# Nanobody design against a bacterial BolA-family transcriptional regulator

Target, a bacterial transcriptional regulator of the BolA family: MPEYDPIAELRRRLQTLEPLELEIRDDSAAHAGHAGAAGGGHYCVRLVSPRFAGLSRVQRHRLVFAAAGDLMQKGIHALAVTALAPGE

Starting nanobody, numbered sequentially along the chain: QVQLVESGGGLVQAGGSLRLSCGASGTTFIFDEMGWYRQASGKQRELVASILSSGSTEYADSVKGRFTISRDNAKNTVYLQMNSLKPEDTAVYYCKALRLRKNILYGYWGQGTQVTVSS

Co-folded model of the target and the binder:
């Protein structure tokens, strides 16, 4: 078992969206000084998933945040999400 | 840097009222959605209320008629007026803000404020 790794955990959680493409980047350095007392991380996520077909941007964002779930309590403060359907 | 800071939580007797506030710092832009979630001990975090920059609102069935969400776009602040509080409303209340920039969605959470309703 790897030690706790927010990107690895987030990647595992996002698999429930059945992504065809998934990229996660730690963006916390861009937010240094205000990452908060919780040590909140800022991550950029890009994924392509058929689950997004026909959904609005807000609906796609909610799916991603739901999949991330309790990771938002475990050191992920904010997610910048690029959520695309196949062919977009 | 965007930070969400909640305030207004505390201990209150059943039937009482509290007003939660959540202010955003580190930005001058207006969020597309702001809202409140809550998490009772041992339960999943649930939506309480949300409000769009347009003023459109959504409420969980369990709080309709008792809670009112509002926002002040100029202050980048969202409020939750909680009336007729019940012990079942006891939870940590988390502020959420959503920003859309082109095709990218940003979501932010506060650290939470405790609301305890005694019988």
């Amino acid at each position: 078992m790897p030690e706790y790794d927010p990107i690895a955990e987030l990647r595992r959680r996002l698999q429930t969206l059945e992504p065809l493409e998934l990229e996660i980047r730690d963006d916390s350095a861009a937010h240094a000084g205000h990452a908060g007392a919780a040590g909140g991380g800022h991550y950029c996520v890009r994924l392509v998933s058929p689950r997004f077909a026909g959904l609005s941007r807000v609906q796609r964002h909610r799916l991603v945040f739901a999949a991330a779930g309790d990771l938002m309590q475990k050191g992920i403060h904010a997610l910048a999400v690029t959520a695309l359907a196949p062919g977009e | 840097q965007v930070q969400l800071v909640e305030s207004g939580g505390g201990l209150v007797q059943a039937g009482g009222s509290l007003r939660l506030s959540c202010g955003a710092s580190g930005t001058t832009f207006i969020f597309d959605e702001m809202g409140w979630y809550r998490q009772a001990s041992g339960k999943q975090r649930e939506l309480v209320a949300s409000i769009l920059s347009s003023g459109s609102t959504e409420y969980a069935d369990s709080v309709k008629g008792r809670f009112t969400i509002s926002r002040d776009n100029a202050k980048n602040t969202v409020y939750l007026q909680m009336n007729s509080l019940k012990p079942e409303d006891t939870a940590v209340y988390y502020c959420k803000a959503l920003r859309l920039r082109k095709n990218i969605l940003y979501g932010y959470w506060g650290q939470g404020t405790q609301v305890t309703v005694s019988s």

Nothing here comes from an assay: all structures and all effects on binding are a model's predictions.

## Positions in CDR3 and CDR1

Trial 1 makes Ile104→Phe and Gly107→Thr in the binder's CDR3. The starting design is the reference, and because it has no reliable placement on the target, neither old residue has known contacts. Basically, the pair pushes predicted binding downward. The variant's placement is also uncertain, so contacts offer no explanation.

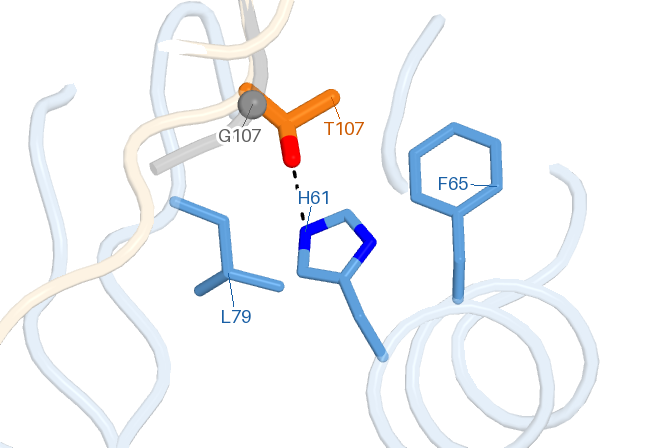
Gly107→Thr near target His61, Phe65 and Leu79, with the old residue in gray, the new one in orange and target residues in blue. In every panel, a dashed line is a polar contact in that particular model; the description keeps to bonds found in a majority of the models.

Trial 2 combines Leu98→Ile, Leu100→Gly and Ile104→Leu, all at CDR3 positions without established partners. Relative to the reference, these substitutions weaken the predicted association. No dependable pose emerges, and the effect of removing a side chain at 100 cannot be separated from that of the two isomer swaps.

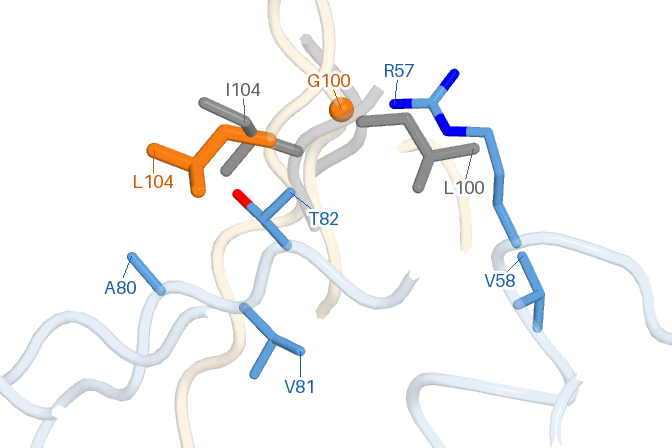
Ile104→Leu and Leu100→Gly, with target Arg57, Val58, Ala80, Val81 and Thr82.

Trial 3 tests Gly107→His alone, again with no known contacts for the glycine. The predicted annotation is affinity-reducing. The binding mode stays unresolved, though the loop may need glycine's small size or backbone freedom.

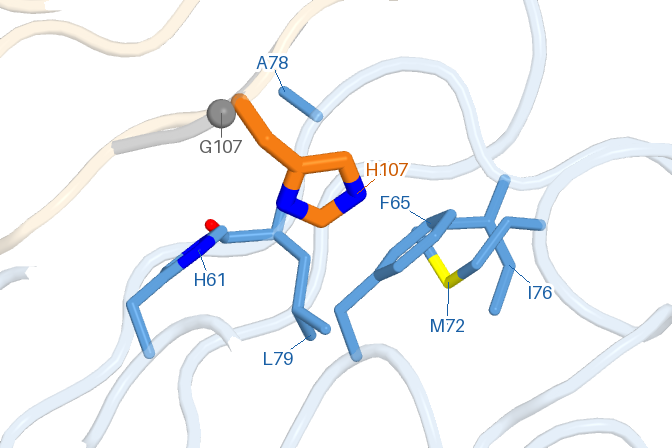
Gly107→His, with target residues including His61, Phe65 and Leu79.

Trial 4 puts an acid in place of the same unplaced glycine. What is modeled is Gly107→Asp, and it appears to impair binding. There is still no trustworthy pose. Since both a ring and a short acid do worse, the problem may be having a side chain here at all.

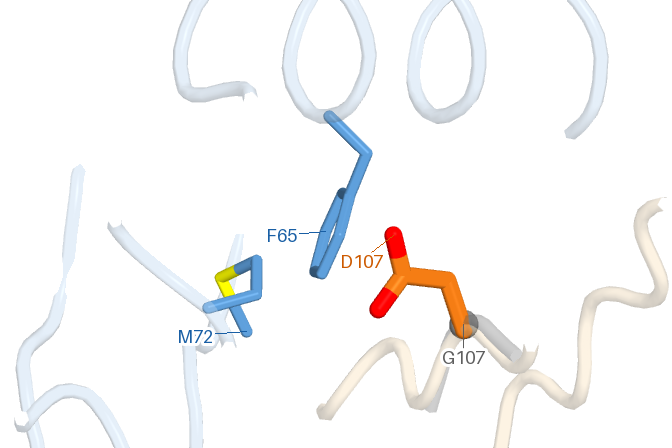
Gly107→Asp beside target Phe65 and Met72, with the old binder laid onto the new pose.

Trial 5 shortens two side chains whose partners are unknown, with Glu33→Asp in CDR1 and Leu98→Ala in CDR3. For this pair, predicted binding is lower. Lost reach is a possible cause, but no reliable structure supports it. The starting design remains the reference.

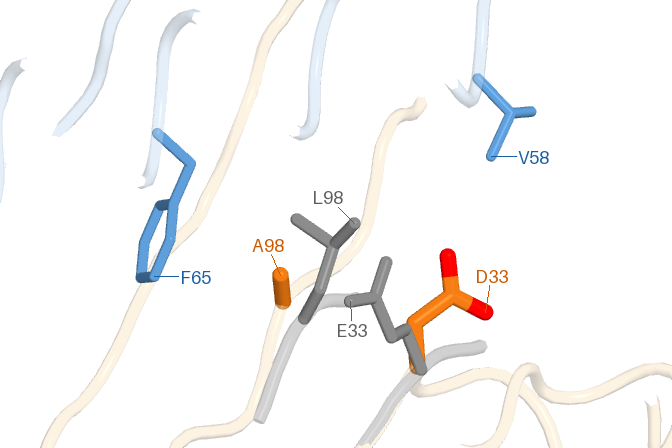
Leu98→Ala and Glu33→Asp with target Val58 and Phe65, the old binder laid onto the new pose.

## The middle of CDR3

Trial 6 makes Lys102→Pro, replacing a flexible CDR3 residue with no assignable contacts. Basically, the substitution pushes predicted binding upward, and it enters the reference. The binder now takes a defined position, with the backbone of its Pro102 hydrogen-bonded to target Arg57. Proline restricts the backbone and may hold the loop in a shape that fits. Removing a positive charge near the arginine could also help.

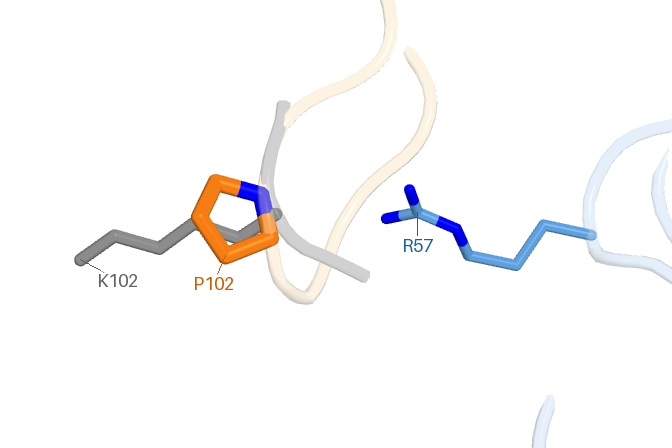
Lys102→Pro beside target Arg57.

Trial 7 combines Leu100→Gln, Pro102→Gln and Gly107→Met. In the reference, binder Leu100 grazes target Arg57 and Val58, Pro102 has its bond to Arg57, and Gly107 pairs backbone to backbone with target Leu79. Relative to that design, the trio greatly weakens the predicted association. The pose becomes uncertain again. Losing the proline and filling position 107 are both plausible causes, but neither is isolated here.

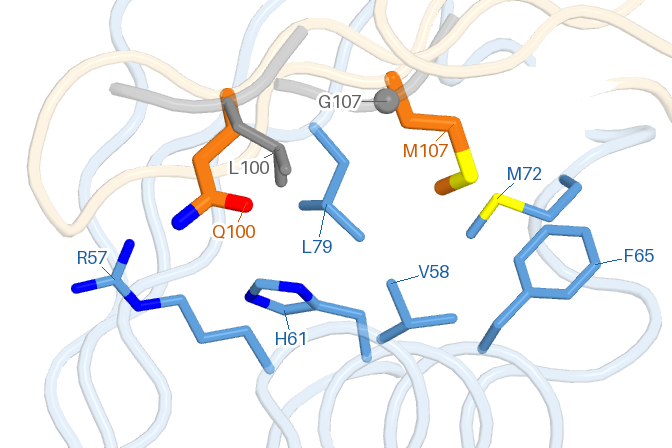
Gly107→Met and Leu100→Gln, with target residues including Arg57, Val58, His61 and Leu79.

Trial 8 makes Tyr106→Val, where the binder's tyrosine rests on Ala80 in a target strand. The predicted annotation is strongly affinity-reducing. The variant has no dependable placement, which suggests that this version of the loop relies on the larger side chain to settle against the strand.

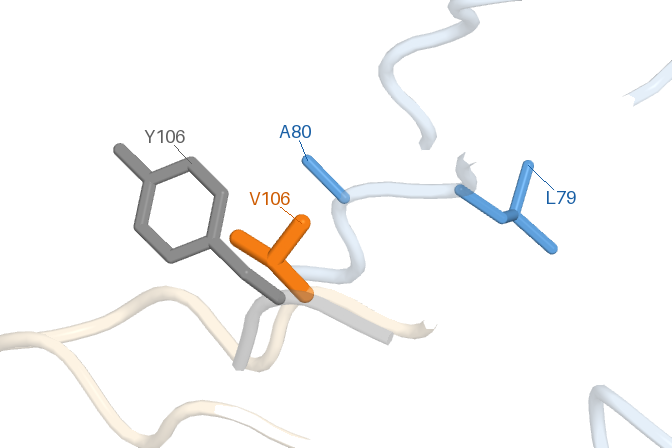
Tyr106→Val, with target Leu79 and Ala80.

Trial 9 changes two hydrophobic neighbors in the binder. Ile104 lies against target Ala80 and Val81, while Leu105 contacts target Arg57, Val58 and His61 and shares a backbone hydrogen bond with Val81. What is modeled is Ile104→Gln with Leu105→Asp, and the pair appears to enhance binding. Both are carried forward.

Binder Asp105 keeps the backbone bond, lies against target Arg57 and forms a salt bridge with it. Gln104 only brushes target Cys44, Arg57, Ala80, Val81 and Thr82. Elsewhere in the binder, Leu100 now sits against that arginine, and Trp109 loses a backbone bond to target His77. The new charge pair may outweigh the lost hydrophobic contact, although neither substitution is tested alone.

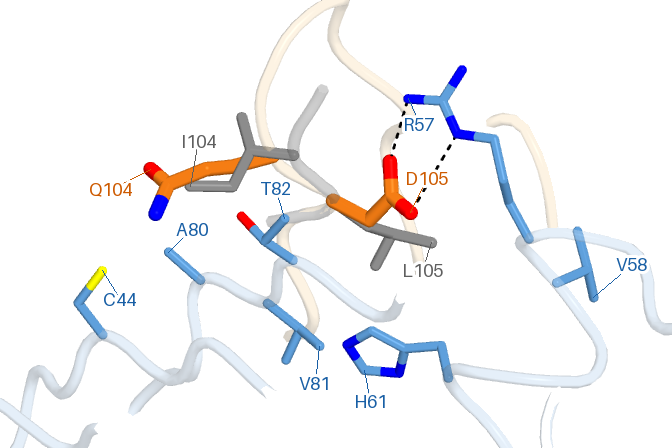
Leu105→Asp and Ile104→Gln, with target residues including Arg57, His61, Ala80 and Val81.

## Between the target's helix and strand

Trial 10 makes Leu98→His, where the binder's leucine lies against Val58 and His61 on a target helix. For this substitution, predicted binding is much lower. The histidine keeps both contacts and even adds a hydrogen bond to target His61, so the contacts do not explain the drop. A flat, polar ring may suit the site less well than leucine, and an extra hydrogen bond need not mean a better design.

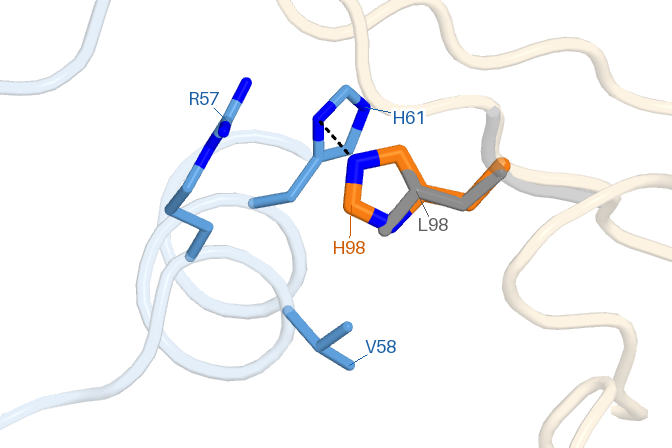
Leu98→His, with target Arg57, Val58 and His61.

Trial 11 combines Ser56→Thr in CDR2 with Asn103→Asp and Tyr106→Val in CDR3. Binder Ser56 has no consistent target contact, Asn103 bonds through its backbone to target Thr82, and Tyr106 rests on target Ala80. Basically, the set pushes predicted binding upward, and all three join the reference.

Thr56 likewise has no steady partner, while Asp103 and Val106 keep their predecessors' contacts. New backbone hydrogen bonds run from binder Val2 to target His77 and from binder Gly107 to target His61, hinting at a slightly reseated binder. The same valine was costly in trial 8, so its effect seems to depend on its surroundings. The loop, now carrying Gln104, Asp105 and Asp103, may no longer need the tyrosine, but no single substitution can take the credit.

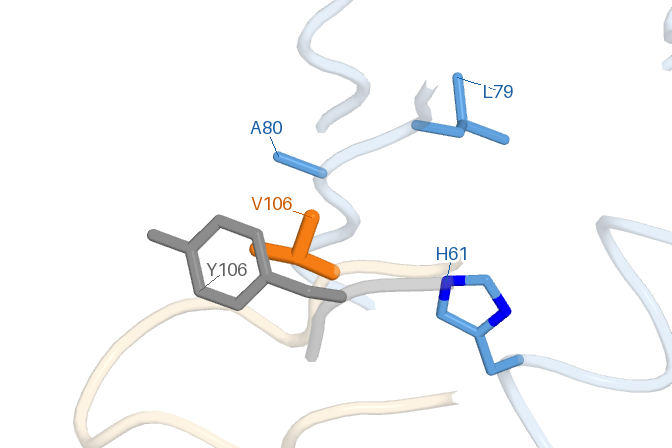
Tyr106→Val, with target His61, Leu79 and Ala80.

Trial 12 makes Gly107→Glu. The backbone of this binder glycine links two parts of the target, bonding to His61 in the helix and Leu79 in the strand. Relative to the reference, the substitution sharply weakens the predicted association. The model can no longer place the binder reliably. The backbone probably passes too close to the target to leave room for a side chain, which fits the poorer result of every replacement tried here so far.

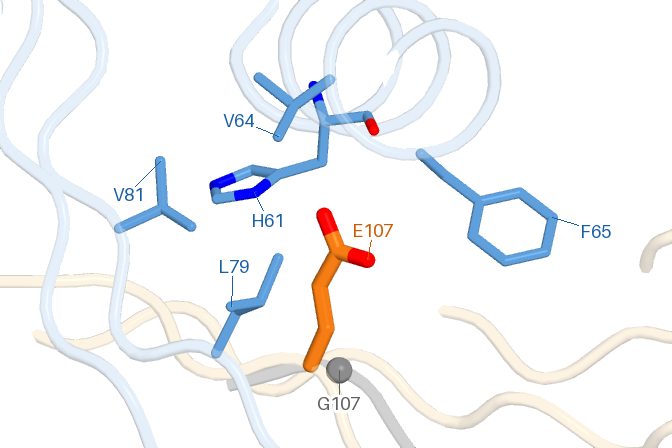
Gly107→Glu among target His61, Val64, Phe65, Leu79 and Val81.

## CDR2 and CDR3 along the helical face

Trial 13 makes Ser50→Leu in CDR2, where the binder's serine hydrogen-bonds to target Arg62. The predicted annotation is strongly affinity-reducing. Leucine cannot make that bond and has only a glancing contact with the arginine. Binder Glu33, Tyr37 and Leu47 also lose their packing against target Val58, Phe65 and Arg62, respectively. The bulkier side chain probably nudges this face of the nanobody off the helix.

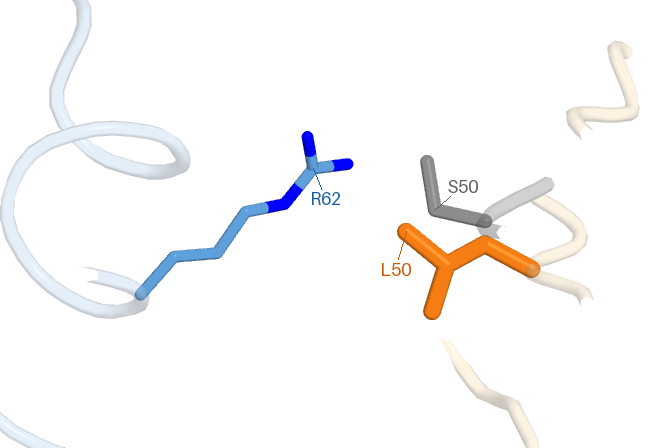
Ser50→Leu beside target Arg62.

Trial 14 alters binder Leu98, which sits against target Val58 and His61, and binder Gly107, whose backbone bonds to target His61 and Leu79. What is modeled is Leu98→Tyr with Gly107→Asn, and the pair appears to impair binding severely. No reliable pose remains. Both positions gain bulk beside the same target histidine, so crowding at either could be responsible.

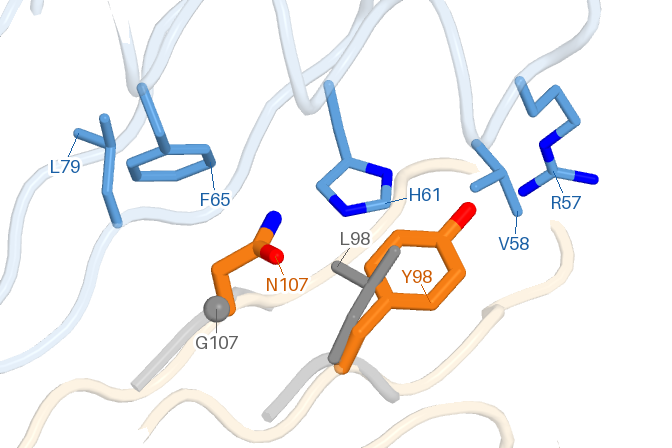
Gly107→Asn and Leu98→Tyr, with target residues including Val58, His61, Phe65 and Leu79.

Trial 15 combines Glu58→Ser in CDR2 with Lys96→Tyr and Leu98→Gly in CDR3. Binder Glu58 forms a salt bridge with target Arg62, Lys96 hydrogen-bonds to target His61 and lies along Phe65, and Leu98 covers target Val58 and His61. For this set, predicted binding is far lower. The placement becomes uncertain, plausibly because three holds on one helix change at once. Their separate costs are unknown.

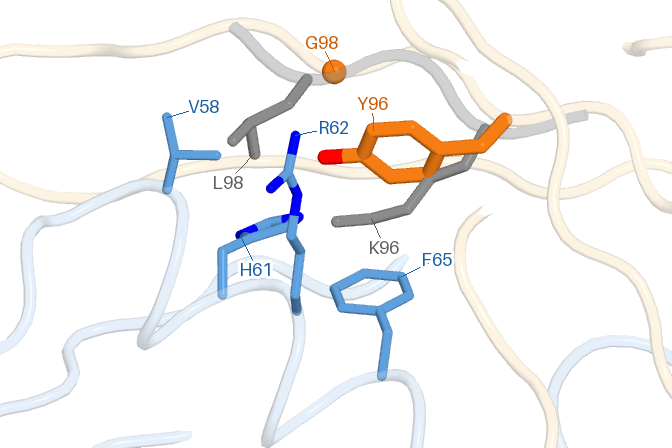
Lys96→Tyr and Leu98→Gly, with target Val58, His61, Arg62 and Phe65.

## CDR3 side chains facing the helix and strand

Trial 16 makes two conservative substitutions, Leu98→Ile and Tyr108→Phe. The binder's leucine touches target Val58 and His61, and its tyrosine rests on target Ala78. Basically, the pair pushes predicted binding steeply downward. Phe108 keeps its contact, but Ile98 holds only target His61 and loses Val58. Binder Lys96 and Gly107 also lose their hydrogen bonds to that histidine. Isoleucine branches closer to the backbone and may disturb the fit, though the missing hydroxyl at 108 could contribute too.

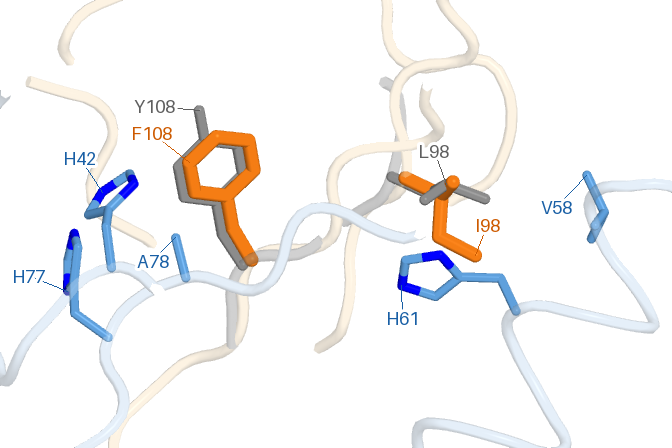
Leu98→Ile and Tyr108→Phe, with target residues including Val58, His61, His77 and Ala78.

Trial 17 combines Ser50→Lys, Leu98→Glu and Val106→Leu. Binder Ser50 bonds to target Arg62, Leu98 lies against target Val58 and His61, and Val106 sits on target Ala80. Relative to the reference, the set greatly weakens the predicted association. No trustworthy pose is found. Lysine brings bulk and a like charge toward the arginine, and glutamate puts a charge against the valine, so either may be at fault. The effect of Leu106 cannot be separated out.

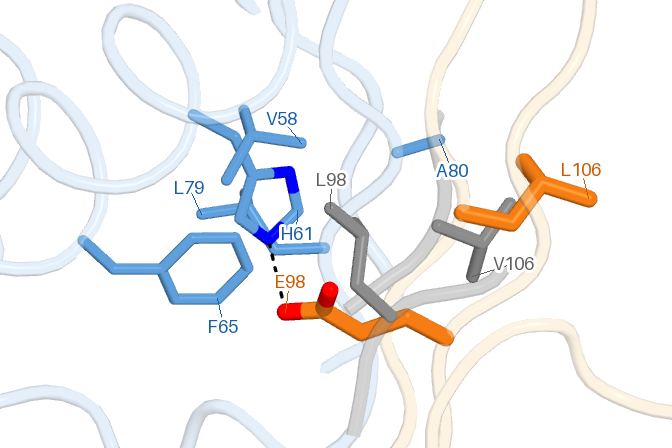
Val106→Leu and Leu98→Glu, with target residues including Val58, His61, Leu79 and Ala80.

Trial 18 makes Asp105→Asn and Val106→Asp, moving a negative charge one position along the loop. Binder Asp105 packs against and forms a salt bridge with target Arg57, and its backbone bonds to target His61 and Val81. Val106 rests on target Ala80. The predicted annotation is strongly affinity-reducing.

Asn105 keeps the Val81 bond, touches His61 and bonds to the backbone of Arg57, but the salt bridge is gone. Asp106 only skims target Leu79 and Ala80. Binder Glu33 and Gln104 lose their packing on target Val58 and Ala80, respectively, and Gly107 loses its bond to target His61. The charge seems to have left a complementary partner for a nonpolar patch, and either half of that move could be costly.

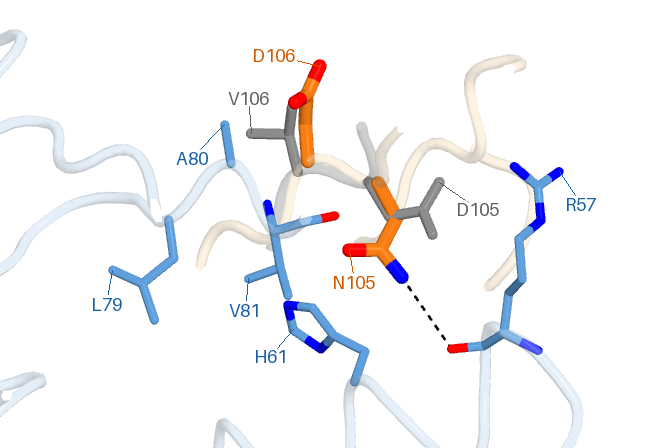
Asp105→Asn and Val106→Asp, with target Arg57, His61, Leu79, Ala80 and Val81.

## The whole interface

The best design overall comes from trial 11: QVQLVESGGGLVQAGGSLRLSCGASGTTFIFDEMGWYRQASGKQRELVASILSSGTTEYADSVKGRFTISRDNAKNTVYLQMNSLKPEDTAVYYCKALRLRPDQDVGYWGQGTQVTVSS

It carries Ser56→Thr, Lys102→Pro, Asn103→Asp, Ile104→Gln, Leu105→Asp and Tyr106→Val. It is predicted to bind far better than the starting design, with moderate confidence in the modeled interface.

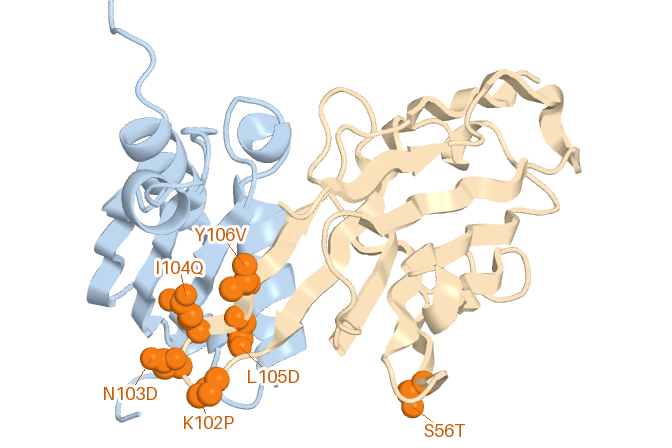
The final complex, with the target in pale blue, the binder in pale orange and the side chains that differ from the start as orange spheres.

## What the target wants from a binder

The predictions favor a CDR3 whose backbone runs along the target's strand, with binder residues 103, 105 and 107 hydrogen-bonded to target Thr82, Val81 and Leu79. Glycine is preferred at binder position 107 and proline at 102, the latter probably for loop shape. Position 106 suits an uncharged side chain over target Ala80, with the best size depending on the rest of the loop.

On the helix, the model favors acids and small polar groups facing the arginines: binder Asp105 for target Arg57, and binder Glu33, Glu58 and Ser50 for target Arg62. Binder Leu98 fits against target Val58 and His61, and every variant that replaces it fares worse. Binder Lys96 adds a hydrogen bond to that histidine.

The framework contributes as well, though no trial varies it. Binder Tyr37, Arg45 and Trp109 gather around target Phe65, and the tryptophan also reaches target Met72 and Ile76 through Leu79.

The predictions argue against any side chain at binder position 107, bulk at 50, even modest changes at 98, and shifting the negative charge from 105 to 106.